# Exploring a nanobody interface with endonuclease YncB

The target is endonuclease YncB (thermonuclease family) from Rhodobacterales.

Target sequence: MINARPSRKLARLALAVFGLTLASTAIGAPRKIEGSVNKVRDVDTIVAVGTPVGLNGVDGAELGTKVGQDTRRWMLYHLRDKIVACDLSGERTCDRWVGECYLDRVDIGAASIAAGYALDCPRYSGGRYKGLEAPSAKSRIKRAKYCN

Starting nanobody, numbered sequentially along the chain: EVQLVESGGGVVQPGGSLRLSCAASGFTLSEYTMYWYRQAAGIERELIASIFSDGDAFYVDSVKGRFTISRDNSENTMYLQMNSLRAEDTGLYYCARLKPVGSGDGPLTRENYYYWGQGTLVTVSS

All structures and outcomes here come from a structure prediction model, and binding has not been measured.

## Round 1: G102->S, S103->P, Y113->F

Q: In the binder's CDR3, G102 and S103 have no stable contacts, while Y113 rests against target A110 and L132. What do G102->S, S103->P and Y113->F do together?

A: Predicted affinity increases greatly, and this design becomes the parent. F113 adds target V106, A111 and A114 to those contacts, P103 meets target Y102, and S102 grazes target R128. Phenylalanine probably suits this nonpolar patch, and proline may steady the loop, but this round cannot separate their contributions.

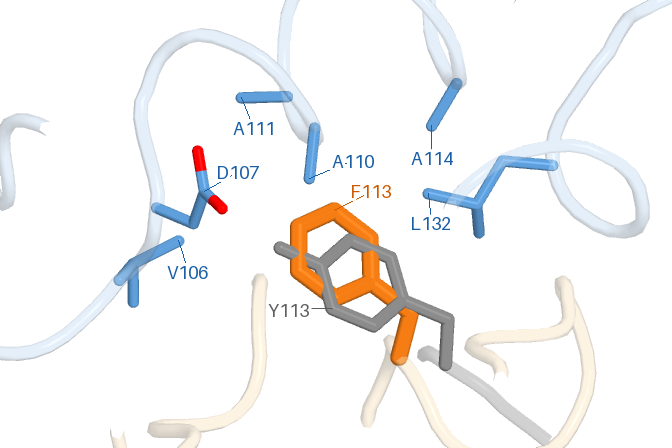
Y113->F beside target V106, D107, A110, A111, A114 and L132, with the old side chain gray, the new one orange and target residues blue. Throughout, dashed lines are the polar contacts of just the one model drawn; only those that persist from model to model count as bonds in the text.

## Round 2: A57->T

Q: Binder A57, in CDR2, makes no lasting contact with the target. Does A57->T matter?

A: Predicted binding is much weaker. T57 finds no partner either, but binder Y35 and F52 lose target W74, and binder T33 trades its hydrogen bond with target H78 for one with D104. The branched side chain may shift CDR2 and its neighbours.

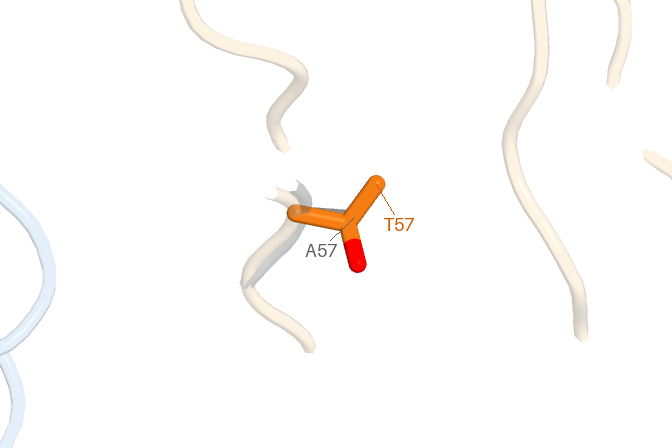
A57->T, with the old binder overlaid on the new pose and no target residue near enough to draw.

## Round 3: F58->W, P100->V, P103->I

Q: CDR2's F58 lies against target R73 and W74, while CDR3's P100 and P103 touch target R105 and Y102, respectively. What follows from F58->W, P100->V and P103->I?

A: Predicted affinity decreases sharply, and the binder cannot be placed reliably. A bulkier ring or a looser loop could be responsible.

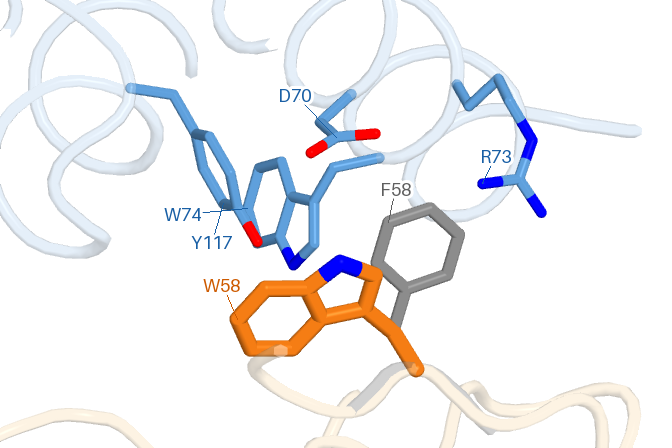
F58->W, overlaid on the parent's pose, near target D70, R73, W74 and Y117.

## Round 4: P100->L

Q: CDR3's P100 sits against target R105. How does P100->L fare alone?

A: Predicted binding is far weaker. Leucine still touches R105, but binder V101 loses its backbone hydrogen bond to that residue, and binder F113 loses target V106. Proline probably holds the loop in shape for these contacts.

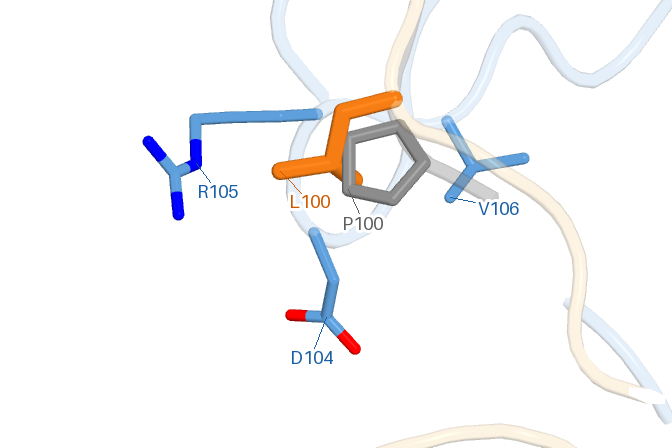
P100->L beside target D104, R105 and V106.

## Round 5: G106->R

Q: CDR3's G106 hydrogen-bonds through its backbone to target R128. What happens with G106->R?

A: Predicted affinity decreases steeply, leaving no trustworthy arrangement to inspect. The turn may need glycine's flexibility, and a positive charge near R128 could add repulsion.

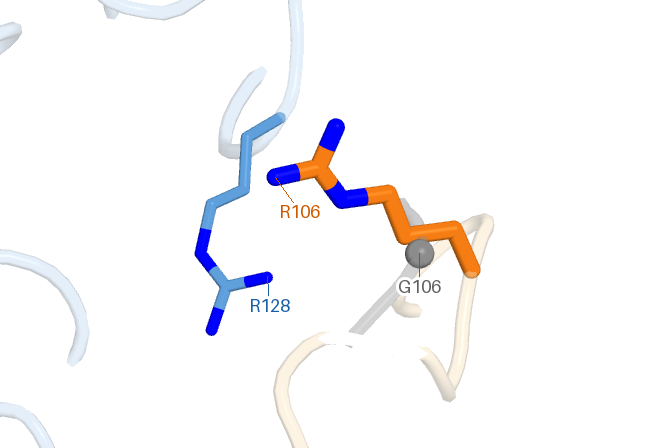
G106->R, overlaid on the parent's pose, near target R128.

## Round 6: Y32->R

Q: In CDR1, Y32 leans on target D104. What does Y32->R change?

A: Predicted binding is stronger, making this the new parent. R32 forms a salt bridge with D104, and binder V101 gains contacts with target Y102 and D107. A positive side chain likely complements the aspartate better than an aromatic ring does.

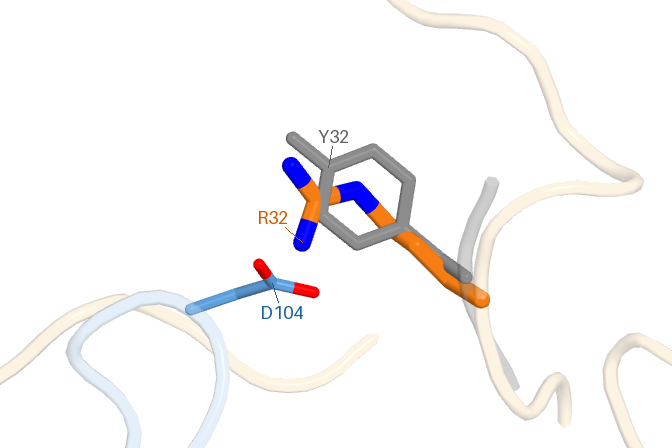
Y32->R beside target D104.

## Round 7: G104->D

Q: CDR3's G104 only brushes target R128. What is the effect of G104->D?

A: Predicted affinity is essentially unchanged, so the parent stays. The aspartate finds no steady partner, and binder V101 loses target Y102. An opposite charge nearby does not guarantee a salt bridge.

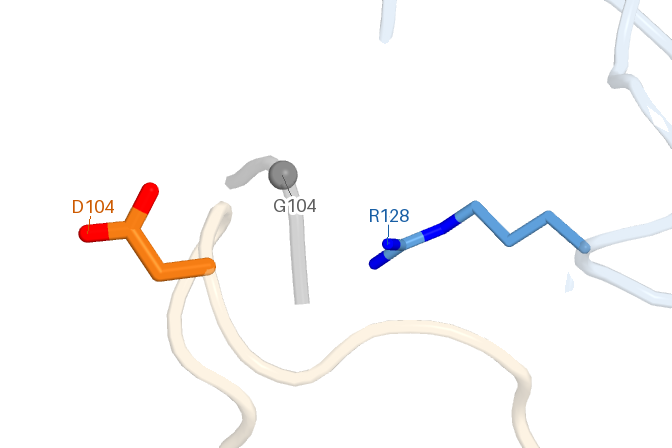
G104->D near target R128.

## Round 8: L108->D

Q: CDR3's L108 nestles against target R128, Y129 and L132, and shares a backbone hydrogen bond with R128. How does L108->D compare?

A: Predicted binding becomes much weaker. Aspartate merely skims target G131, and binder V101 and P103 both lose target Y102. Leucine's nonpolar bulk seems to anchor the loop in a way that a short, charged group cannot.

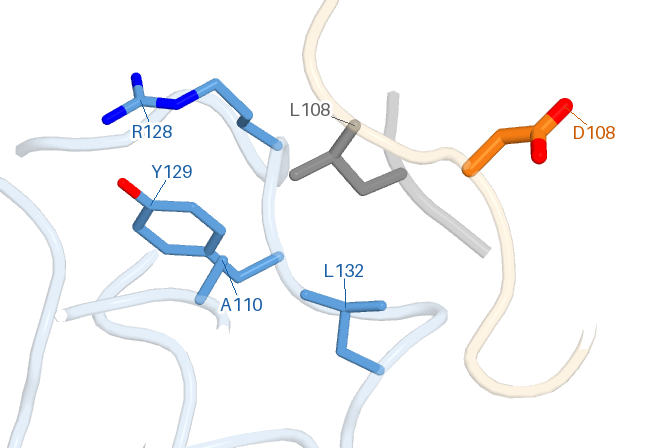
L108->D near target A110, R128, Y129 and L132.

## Round 9: G104->P, L108->P, T109->S

Q: In CDR3, G104 grazes target R128, L108 contacts target R128, Y129 and L132, and T109 lightly touches target G131 and L132. What comes of G104->P, L108->P and T109->S?

A: There is a large decrease in predicted affinity, with no dependable placement. The prolines restrict the backbone and remove hydrogen-bond donors, which may distort the loop, but no single substitution can be blamed.

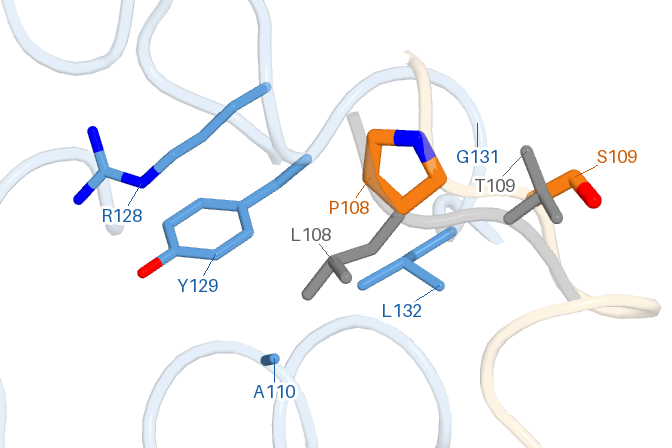
L108->P and T109->S near target A110, R128, Y129, G131 and L132.

## Round 10: P107->W

Q: CDR3's P107 makes only glancing contact with target R128. What does P107->W bring?

A: Predicted binding is weaker. Tryptophan lies against target G127 and R128, but binder D105 loses its backbone hydrogen bond to R128, and binder V101 loses target Y102 and D107. The added surface apparently costs the loop its fit.

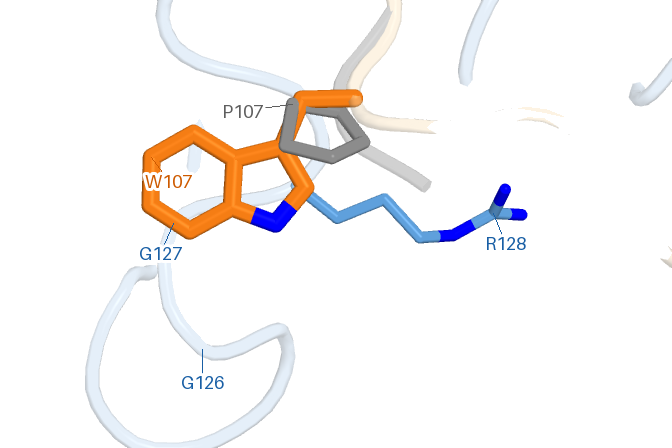
P107->W beside target G126, G127 and R128.

## Round 11: P103->K, F113->Y, Y114->F

Q: Within CDR3, P103 touches target Y102, F113 covers the nonpolar patch, and Y114 meets target A114. How do P103->K, F113->Y and Y114->F fare?

A: Predicted affinity decreases greatly. The modelled complex is too uncertain for contacts to explain why.

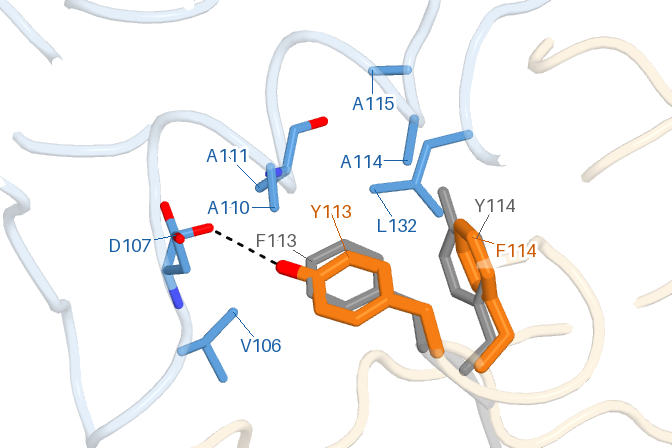
F113->Y and Y114->F near target V106, D107, A110, A111, A114, A115 and L132.

## Round 12: G106->P

Q: The backbone of CDR3's G106 bonds to target R128. What results from G106->P?

A: Predicted binding is far weaker. That hydrogen bond disappears, as do the contacts of binder V101 and P103 with target Y102. Since arginine also fares poorly, glycine's small size or backbone freedom probably matters here.

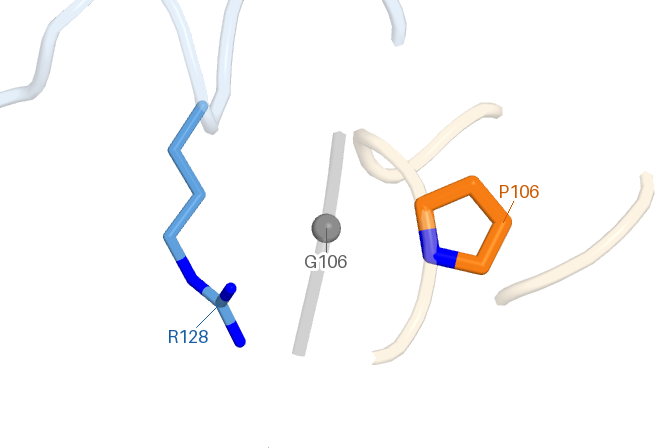
G106->P near target R128.

## Round 13: R32->Y, F52->Y, F113->Y

Q: CDR1's R32 pairs with target D104, CDR2's F52 contacts target W74, Y77 and H78, and CDR3's F113 occupies the nonpolar patch. What if all three become tyrosine?

A: Predicted affinity decreases sharply, and no convincing binding orientation emerges. Losing the salt bridge and burying hydroxyl groups are both plausible causes.

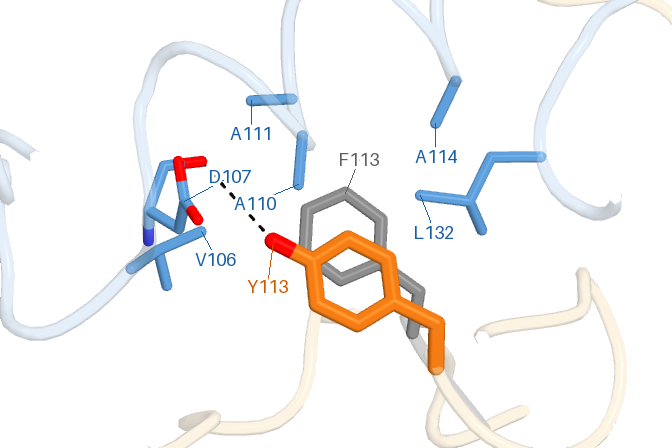
F113->Y near target V106, D107, A110, A111, A114 and L132.

## Round 14: R110->A

Q: CDR3's R110 hydrogen-bonds to the backbone of target L132 and touches target A134. What does R110->A do?

A: Predicted binding stays about the same, and the parent is kept. Alanine just brushes target G131 and L132, while binder G106 and L108 each lose a contact with target R128. The arginine appears to contribute little overall.

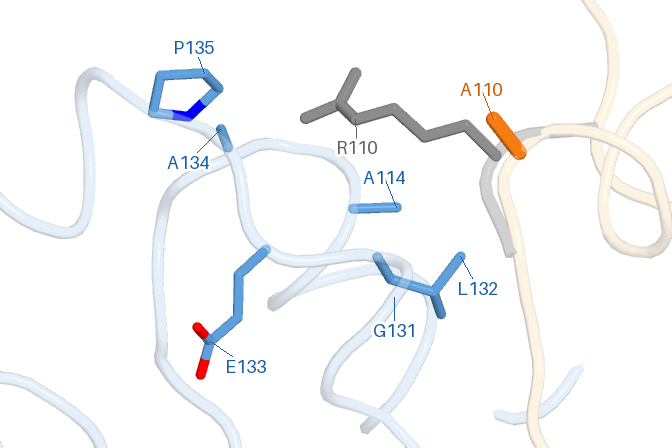
R110->A near target A114, G131, L132, E133, A134 and P135.

## Round 15: F113->Y

Q: CDR3's F113 contacts target V106, A110, A111, A114 and L132. What does F113->Y do by itself?

A: Predicted affinity decreases greatly. Tyrosine hydrogen-bonds to the backbone of target D107 but loses V106, A111 and A114. Its hydroxyl probably keeps the ring from settling into the patch, suggesting that Y113->F contributes to the gain in round 1.

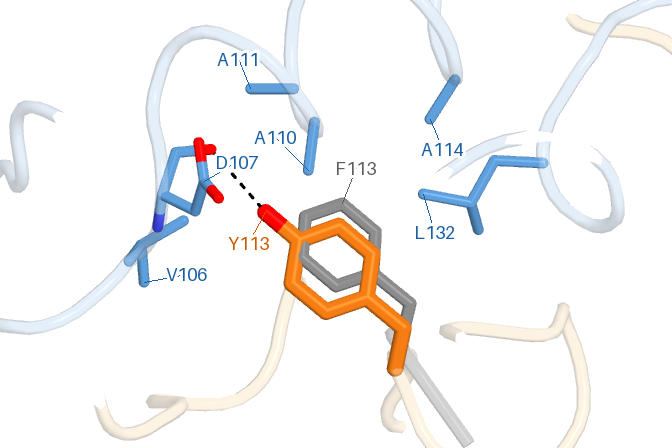
F113->Y beside target V106, D107, A110, A111, A114 and L132.

## Round 16: S53->L

Q: CDR2's S53 scarcely reaches target K82. How does S53->L turn out?

A: Predicted binding is much weaker. Leucine presses against K82, but binder E31 and T33 lose their hydrogen bonds to target K82 and H78, and binder D61 and K64 approach like charges on target D70 and R73. The extra bulk may tilt the binder.

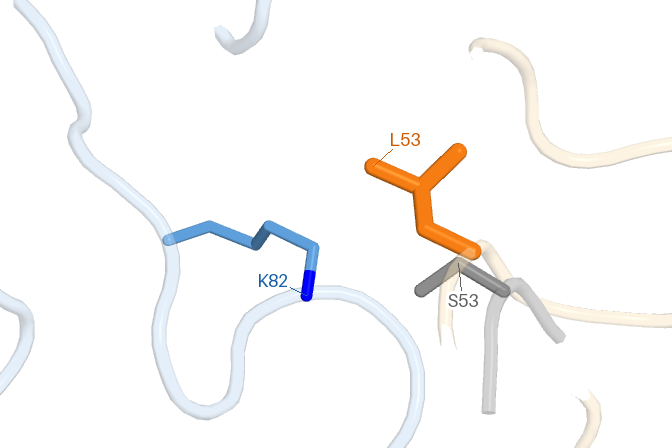
S53->L beside target K82.

## What this target wants from a binder

The best design comes from round 6. It carries Y32->R, G102->S, S103->P and Y113->F, and its predicted binding is much stronger than the starting nanobody's.

Final sequence: EVQLVESGGGVVQPGGSLRLSCAASGFTLSERTMYWYRQAAGIERELIASIFSDGDAFYVDSVKGRFTISRDNSENTMYLQMNSLRAEDTGLYYCARLKPVSPGDGPLTRENFYYWGQGTLVTVSS

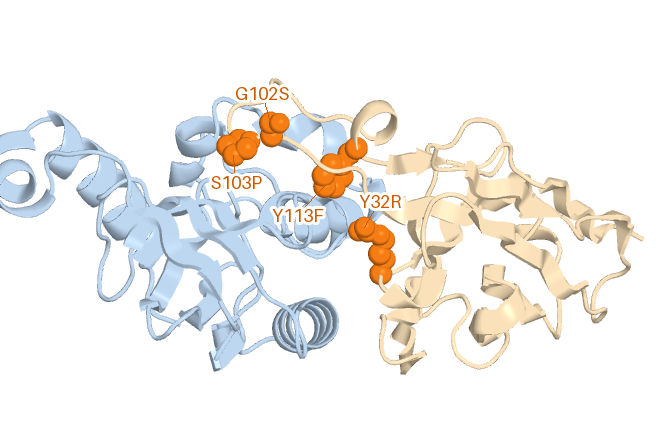
The final complex, with the target pale blue, the binder pale orange and the side chains that differ from the start as orange spheres.

The predictions favor nonpolar anchors in CDR3: phenylalanine at 113 on the target patch of V106, A110, A111, A114 and L132, and leucine at 108 against target R128, Y129 and L132. They also favor keeping binder P100 and G106, which probably shape the loop for backbone hydrogen bonds to target R105 and R128.

In CDR1, arginine at 32 is preferred opposite target D104. Binder aromatics Y35, F52 and F58 surround target W74, binder D54 and D56 pair with target R80, and binder P103 meets target Y102, although none of these is tested alone.

The predictions argue against a hydroxyl on the ring at binder position 113, aspartate at 108, and the bulkier side chains tried at 53, 57 and 107. Binder positions 104 and 110 tolerate aspartate and alanine, respectively, without benefit.